# Antibody mutations against a YozE SAM-like domain

A leucine in a helix of the target sits among side chains from both chains of the starting antibody Fv, with a glutamate as its next-door neighbor. The target is a YozE SAM-like domain-containing protein from an Anaerolineales bacterium. All structures and outcomes here are in silico predictions, with binding judged from a modelled interface and never measured.

Target sequence: MELTFKAWLLKQMERQDAIGKLAQIMTKLEPAYVPRRNNDEHKKWADIITRHGELVHVLAFNQAWREYQTAKEATSAAAPA

Starting Fv: VH: QVQLVQSGAEVKKPGSSVKVSCKASGGSVRNFFISWVRQAPGQGLEWMGWIFPSYGSTNYAQKFQGRVIITADESSNTAYMELNSLKSEDTAVYYCAKIDVGGLDSPDGDYHNAIDIWGQGTMVTVSS VL: DIVLTQTPLSLPVSLGDQASISCRSSQSLVTLTGNTYLHWYLQKPGQSPKLLIYKVSNRYSGVPDRFSGSGSGTDFTLKISRVEAEDLGVYFCSQFPAPSQLTFGAGTKLELK

Modelled complex:
């Protein structure tokens, strides 16, 4: 089971920082804007946030992506069976 | 203290290109929103676009879409603006500028989005 | 696109006068986060622009308290209570729309009579 950025970010909605704000605005995006493929996930989300967000959301994405990569690695390492 | 220092004045012929550099100090360009703004002689300010170098996202003003390329090089801490297919009406001072978003630690969402630091400007003259 | 209309384009004053500059937008400047990113810059002759007022009414660091900004919705005003020689130059309003285009007003030149 592979953790996607969308799935990880939706779990951040109650945070009081910029990542929480990014998660909250993501729920307002039209379904047609959500990335349709797993490859280039970083670029696709960067393009969406740059086009439809504010500068604070662009900044928050940089930090969110780093935290997501850490969480993604932890999920892969913890599932040995 | 953040500073932006731009490359020197240039004289160009119509149809050519120009690439203006903007070297940052006092912080990493990776973390800045760098905007480019131009001012023709005796005229007002005209926004061209911005870049967030951390992942190369850009936004261009519609007027310049297809002619302007904004890039950044983290290793030299420098942003660049390239304007292609130059015309005499492109004669202007070109500024790079840092956008201050405001604190990411603001729980109330009190963001600024103002240009707080401007480069000194680069005169580009396009003449036959 | 949002258009910012500044009036007057030229404002002749005597030193010590009160000055008032208007910026009117073609549509509301309130963004997704509830912020109004209407800013004022001063460009003195031969210099780069400098930030004076951000978000309608907030003075940037080092800006004298004789400068004040006000307004809401589509109508915004910059006031200088007592003009000094160092205040002469061109004043620009700007805005930053969501999802991200900066625009500037045409400028107001504050000059001696």
């Amino acid at each position: 089971m592979e953790l996607t950025f969308k799935a990880w970010l939706l779990k951040q909605m109650e945070r009081q920082d910029a990542i929480g704000k990014l998660a909250q605005i993501m729920t307002k995006l039209e379904p047609a804007y959500v990335p349709r493929r797993n490859n280039d996930e970083h670029k696709k989300w960067a393009d969406i946030i740059t086009r439809h967000g504010e500068l604070v959301h662009v900044l928050a994405f940089n930090q969110a992506w780093r935290e997501y990569q850490t969480a993604k690695e932890a999920t892969s390492a913890a599932a040995p069976a | 203290q953040v500073q932006l220092v731009q490359s020197g004045a240039e004289v160009k012929k119509p149809g050519s290109s120009v690439k203006v550099s903007c070297k940052a100090s006092g912080g990493s360009v990776r973390n800045f929103f760098i905007s480019w703004v131009r001012q023709a002689p005796g005229q007002g300010l005209e926004w061209m676009g911005w870049i967030f170098p951390s992942y190369g996202s850009t936004n261009y003003a519609q007027k310049f879409q297809g002619r302007v390329i904004i890039t950044a090089d983290e290793s030299s801490n420098t942003a660049y603006m390239e304007l292609n297919s130059l015309k005499s009406e492109d004669t202007a001072v070109y500024y790079c500028a840092k956008i201050d978003v405001g604190g990411l630690d603001s729980p109330d969402g009190d963001y600024h989005n103002a240009i707080d630091i401007w480069g000194q400007g680069t005169m580009v003259t396009v003449s036959s | 696109d949002i258009v910012l209309t500044q009036t007057p384009l030229s404002l002749p004053v005597s030193l010590g006068d009160q000055a008032s500059i208007s910026c009117r937008s073609s549509q509301s400047l309130v963004t997704l986060t509830g912020n109004t990113y209407l800013h004022w810059y001063l460009q003195k002759p031969g210099q780069s622009p400098k930030l004076l007022i951000y978000k309608v009414s907030n003075r940037y660091s080092g800006v004298p308290d004789r400068f004040s900004g006000s307004g809401s919705g589509t109508d915004f005003t910059l006031k200088i209570s007592r003009v000094e020689a160092e205040d002469l130059g061109v004043y620009f309003c700007s805005q930053f729309p969501a999802p991200s285009q900066l625009t500037f007003g045409a400028g107001t030149k504050l000059e001696l009579k």

HC and LC mark heavy- and light-chain residues, numbered sequentially along each chain rather than by an antibody scheme. Residues without a chain label belong to the target.

At the start, that leucine, L55, touches HC F33, W50, I99 and N113, as well as LC F96. Other HC side chains cover V56, V58 and L59, while CDR-L1 hydrogen-bonds to the glutamate, E54. Each mutant is built on and compared with the template, the best design so far.

## HC S54W and HC N113I

This mutant pairs S to W at HC position 54 with N to I at HC position 113, and it ranks lower. HC S54, in CDR-H2, has no stable target contact, while HC N113, in CDR-H3, rests against L55. The mutant cannot be placed on the target reliably, so its contacts are unknown. Either the added bulk or the loss of an amide could be responsible. Neither mutation is kept.

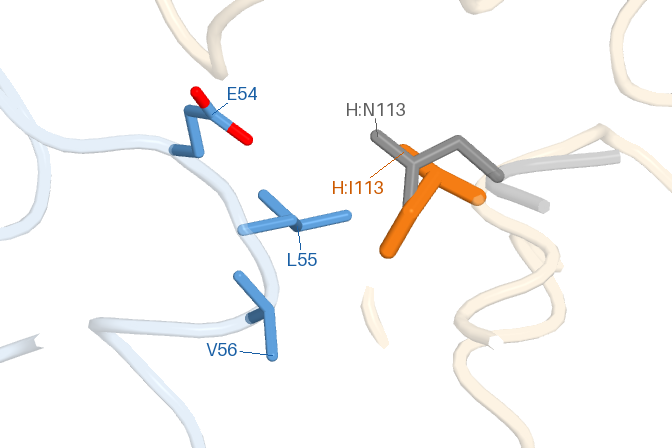
HC N113I is shown near E54, L55 and V56, with the old side chain in gray, the new one in orange and target residues in blue. In every panel, a dashed line is a polar contact in that particular model; the text goes by what most predictions agree on, which may be fewer bonds.

## HC P107Y

With P to Y at HC position 107, computed binding is about level. The CDR-H3 proline only grazes Q16 and K21. Tyrosine lies against both, hydrogen-bonds to Q24 and bonds to K21 through its own backbone, and HC L104 gains a backbone hydrogen bond with A18. These additions lie away from the L55 patch and may only offset the loss of proline's rigidity. The template is unchanged.

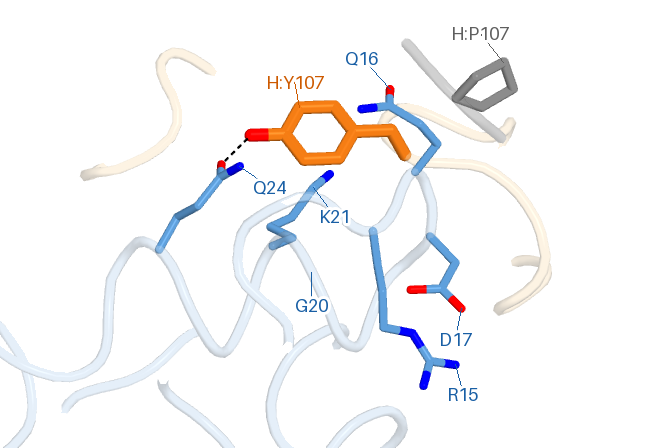
HC P107Y is drawn with R15, Q16, D17, G20, K21 and Q24.

## HC N113D

The mutation N to D at HC position 113 is expected to hurt. Asparagine touches L55, whereas the aspartate mutant yields no dependable docked structure. The two side chains are close in shape, which points to charge: a carboxylate is plausibly unwelcome beside a leucine and the acidic E54. Asparagine stays in the template.

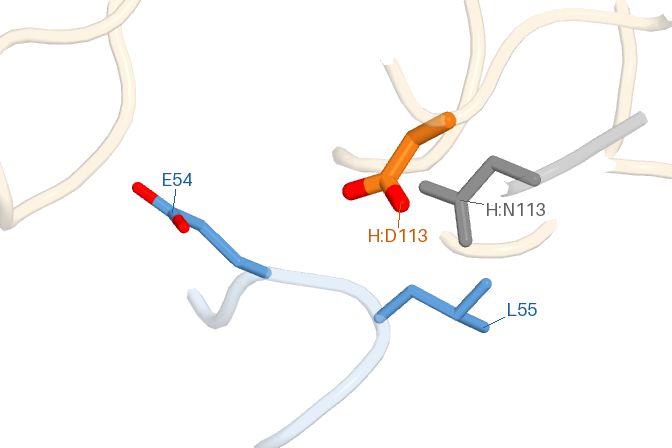
HC N113D appears beside E54 and L55.

## HC Y111F

For Y to F at HC position 111, the predicted effect is negative. This CDR-H3 tyrosine leans on V56, and with phenylalanine the binding arrangement becomes uncertain. Only a hydroxyl is removed, and it has no hydrogen bond to the target in the template, so the contacts do not explain the drop. The mutation is discarded.

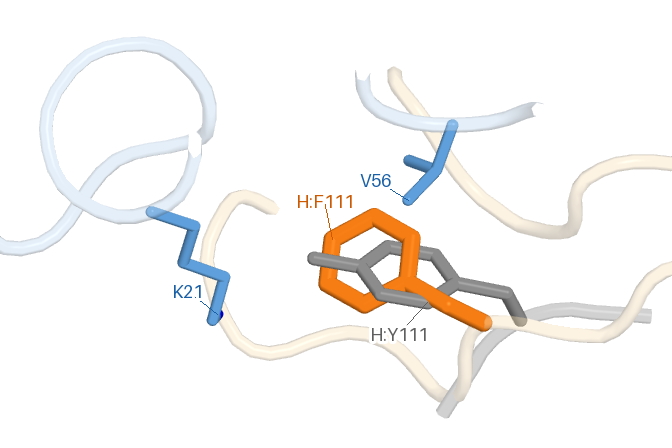
HC Y111F is shown with K21 and V56.

## HC V101T

Changing V to T at HC position 101 leaves the ranking essentially unmoved. The CDR-H3 valine sits against V56, while threonine, similar in shape but polar, just brushes L59. HC Y55 picks up L59 and HC W50 loses L55, so the packing seems to be redistributed with no net gain. The template keeps valine.

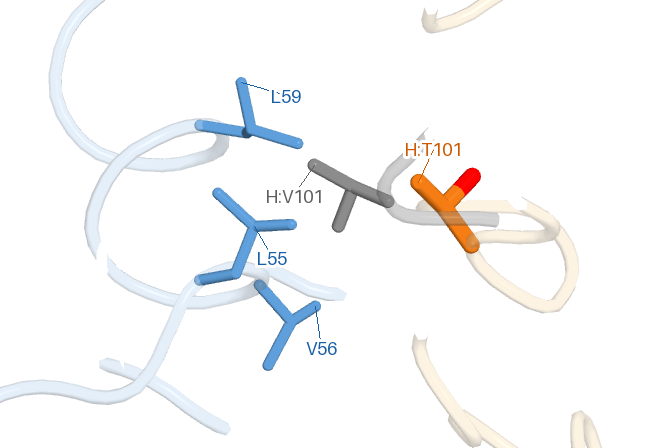
HC V101T is drawn near L55, V56 and L59.

## LC F96R

The mutant with F to R at LC position 96 is inferior by the score. This CDR-L3 phenylalanine is part of the nonpolar wall around L55, and no trustworthy complex emerges with arginine. A leucine offers a charged group no partner, so losing the hydrophobic ring is a likely cause. Arginine is not carried forward.

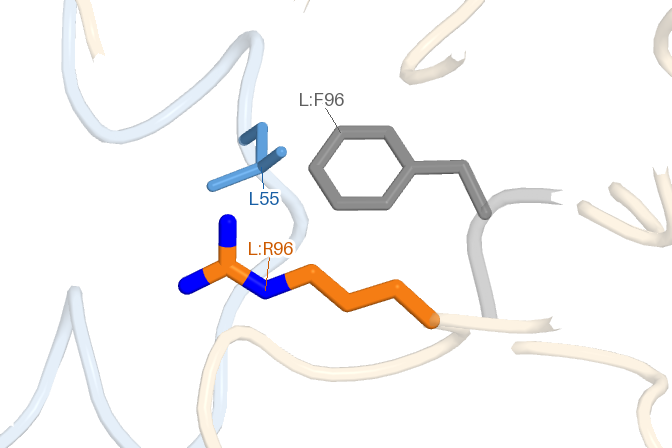
LC F96R is shown next to L55.

## LC T33N

The mutation T to N at LC position 33 is predicted to be roughly neutral. The CDR-L1 threonine touches E54 and hydrogen-bonds to it through both side chain and backbone. Asparagine retains only the side-chain bond, while LC T31 loses its bond to E54 and LC L32 leaves I25. Keeping a donor for the carboxylate may be enough here. Threonine remains in the template.

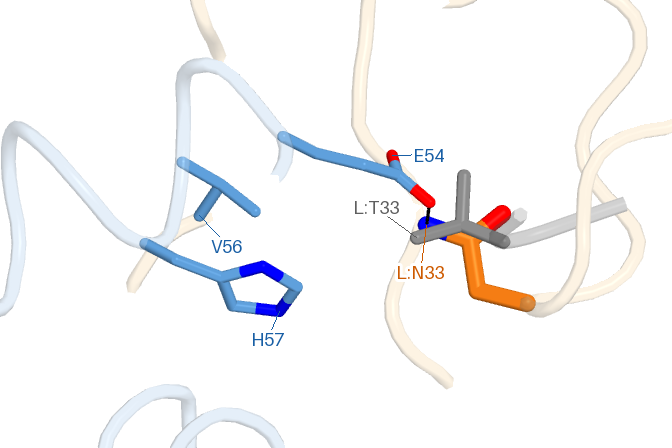
LC T33N appears with E54, V56 and H57.

## HC F33Y

Computed binding goes down sharply with F to Y at HC position 33. The CDR-H1 phenylalanine spans L55, V58 and L59, and the tyrosine mutant has no well-defined placement. A hydroxyl pushed into this nonpolar patch would probably be crowded and lack a hydrogen-bond partner. The template holds.

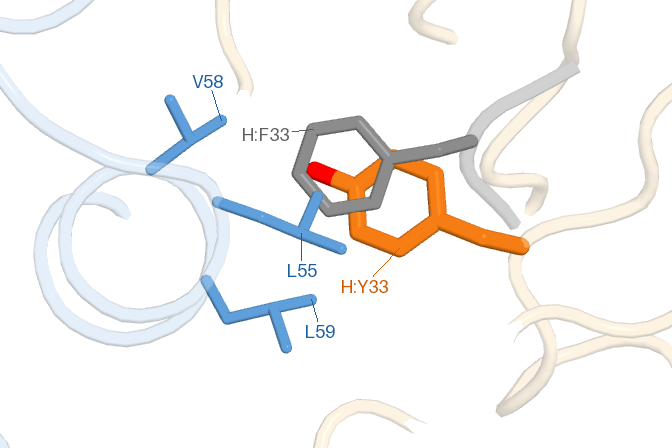
HC F33Y is drawn against L55, V58 and L59.

## HC F52K and LC F96M

Together, F to K at HC position 52 and F to M at LC position 96 rank far lower. In the template, HC F52 of CDR-H2 covers L59 and LC F96 covers L55. With both rings gone, the model finds no convincing fit. Lysine puts a charge beside a leucine and methionine trades a flat ring for a flexible chain, but their effects cannot be separated. Both are dropped.

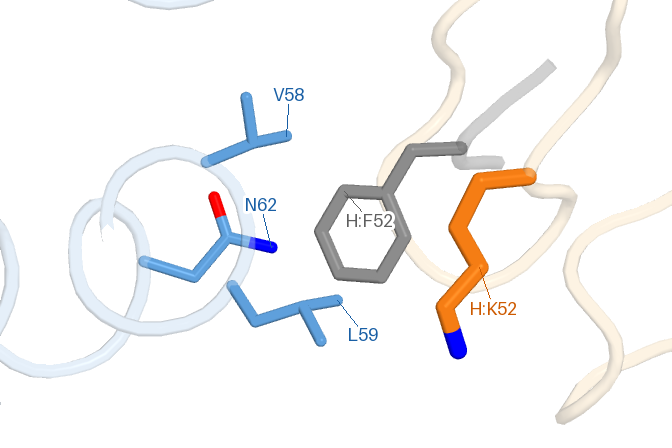
HC F52K is shown with V58, L59 and N62.

## LC Y37V

The predicted effect of Y to V at LC position 37 is negligible. The CDR-L1 tyrosine touches and hydrogen-bonds to E54, whereas the short valine makes no lasting target contact. Meanwhile, LC P99 comes against G53. The other CDR-L1 donors around E54 may make this bond dispensable. The template retains tyrosine.

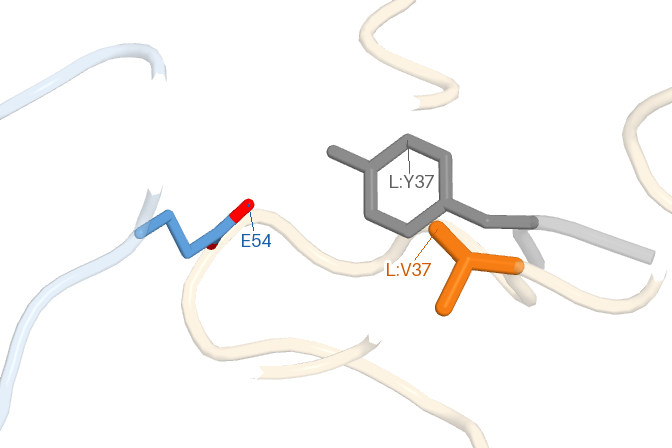
LC Y37V is drawn near E54.

## LC A98S

With A to S at LC position 98, computed binding goes up. The CDR-L3 alanine has no persistent contact, and serine only skims G53. The larger difference is next door, where LC P99 now packs against G53 and E54. Serine may act indirectly, by settling CDR-L3 against this target loop. This mutant becomes the template.

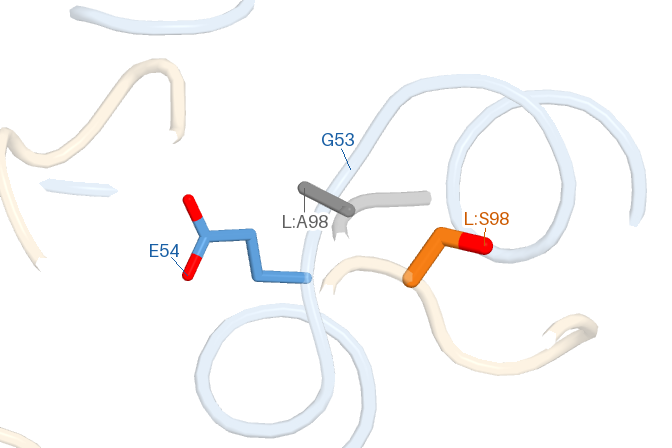
LC A98S appears beside G53 and E54.

## HC N113Q

The mutant with N to Q at HC position 113 is superior by the score. Asparagine touches only L55, while glutamine contacts E54 too and hydrogen-bonds to the L55 backbone. In addition, LC L32 gains a hydrogen bond from its backbone to K28, and LC S100 pairs with T50 backbone to backbone. The extra methylene apparently brings a neutral amide within reach of the target's main chain, an interaction that neither isoleucine nor aspartate could reproduce. Glutamine joins LC S98 in the template.

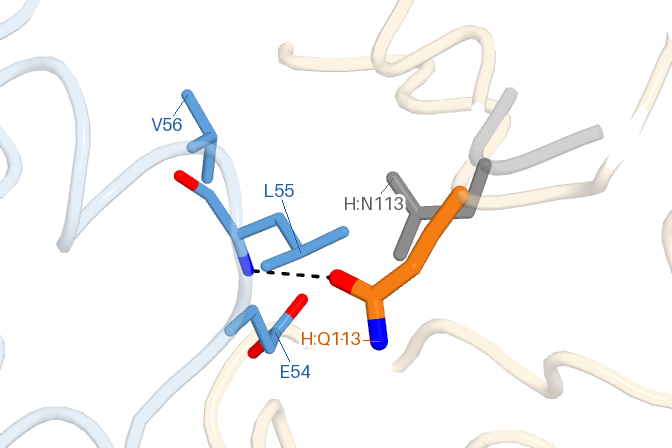
HC N113Q is shown with E54, L55 and V56.

## HC F33I and LC T33M

Combining F to I at HC position 33 with T to M at LC position 33 is expected to hurt. Isoleucine keeps L59 but gives up the ring's contacts with L55 and V58. Methionine stretches across Q24, I25, K28 and E54, without threonine's hydrogen bonds to E54.

HC Y111 gains a bond to E54 and LC N35 moves against it, but HC I99 loses L55, HC V101 loses V56, and the LC L32 bond to K28 disappears. Thinner coverage of the nonpolar patch and the missing donor could both contribute. Neither mutation is adopted.

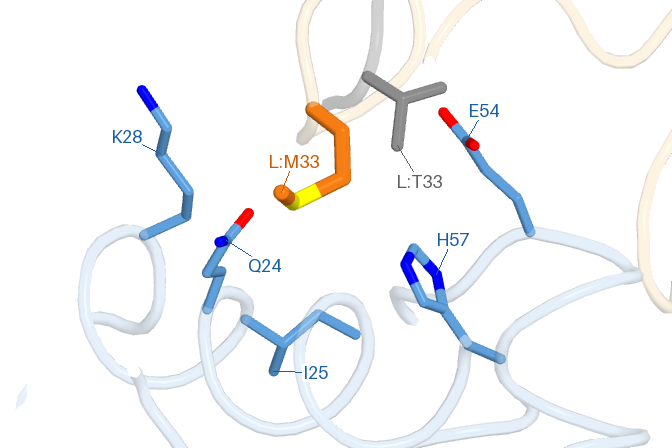
LC T33M is drawn with Q24, I25, K28, E54 and H57.

## LC T33S and LC P99A

A mutant carrying T to S at LC position 33 and P to A at LC position 99 ranks higher. Serine keeps threonine's side-chain hydrogen bond to E54, though not its packing or backbone bond. Proline lies against T50, G53, E54, L55 and V58. Alanine still touches T50, E54 and L55, and adds backbone-to-backbone hydrogen bonds with T50 and G53.

HC N59 also reaches T50, LC S98 meets H52 and LC L32 touches I25, while HC F33 loses V58 and HC V101 loses L59. Replacing proline frees a backbone NH, which may help CDR-L3 pair with the target's main chain, but neither mutation is tested alone. Both enter the template.

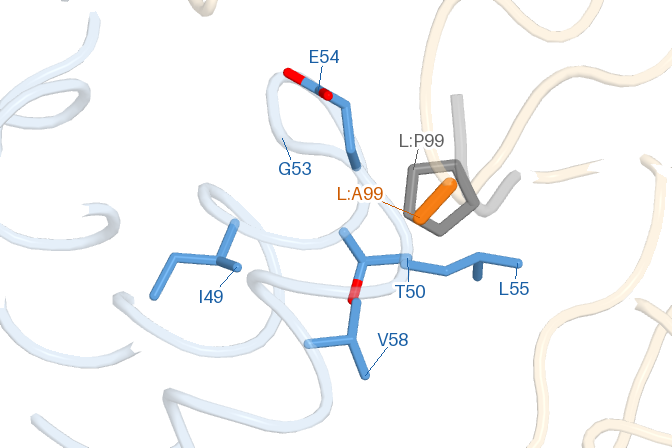
LC P99A is shown among I49, T50, G53, E54, L55 and V58.

## LC L102S

The predicted effect of L to S at LC position 102 is negative. Neither side chain has a stable target contact at this CDR-L3 position. Even so, LC S98 loses H52, and LC A99 and LC S100 each lose hydrogen bonding to the T50 backbone, although HC F33 regains V58. The leucine may brace the loop from within the antibody, and it is retained.

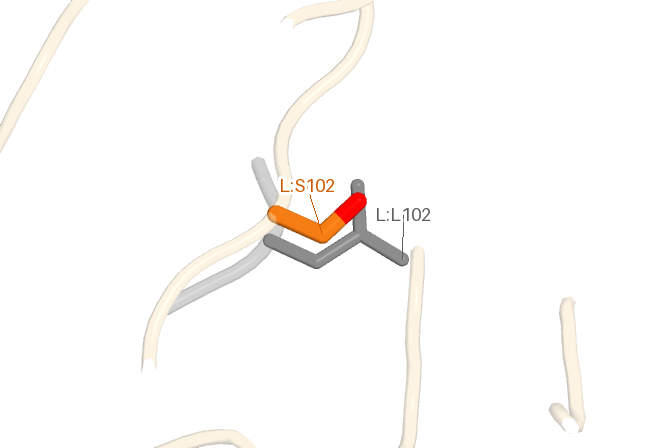
LC L102S is shown with no target residue close enough to draw.

## The resulting design

The best design carries HC N113Q with LC T33S, A98S and P99A. It ranks far higher than the start, and its predicted interface is moderately confident.

Final Fv: VH: QVQLVQSGAEVKKPGSSVKVSCKASGGSVRNFFISWVRQAPGQGLEWMGWIFPSYGSTNYAQKFQGRVIITADESSNTAYMELNSLKSEDTAVYYCAKIDVGGLDSPDGDYHQAIDIWGQGTMVTVSS VL: DIVLTQTPLSLPVSLGDQASISCRSSQSLVTLSGNTYLHWYLQKPGQSPKLLIYKVSNRYSGVPDRFSGSGSGTDFTLKISRVEAEDLGVYFCSQFPSASQLTFGAGTKLELK

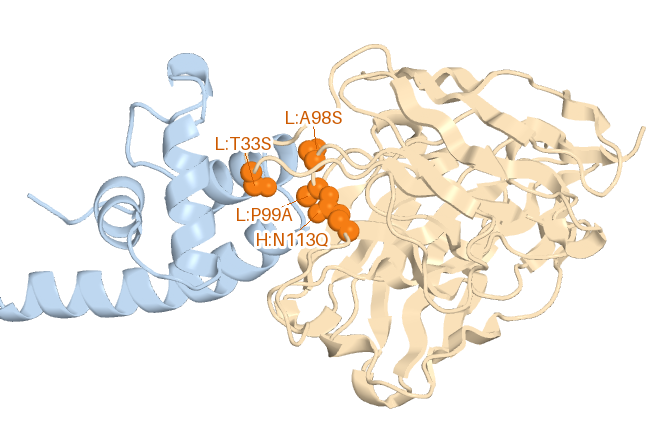
The whole final complex is shown with the target in pale blue, the binder in pale orange and side chains that differ from the start as orange spheres.

## What this target wants

The predictions favor a nonpolar cover over L55, V56 and L59, built on phenylalanines at HC 33, HC 52 and LC 96 and tyrosine at HC 111, with support from HC W50, I99, V101 and L104. At HC 113 they prefer glutamine, a neutral amide long enough to reach the L55 backbone.

E54 is suited by hydrogen-bond donors in CDR-L1, such as LC T31, S33, N35 and Y37, though not every bond appears essential. The stretch from T50 to G53 favors small residues at LC 98 to 100 that allow backbone pairing, with leucine kept at LC 102.

The predictions argue against charges next to L55, a hydroxyl on the HC 33 ring and removal of the one at HC 111. Extra contacts around Q16, K21 and Q24 bring no clear computed benefit.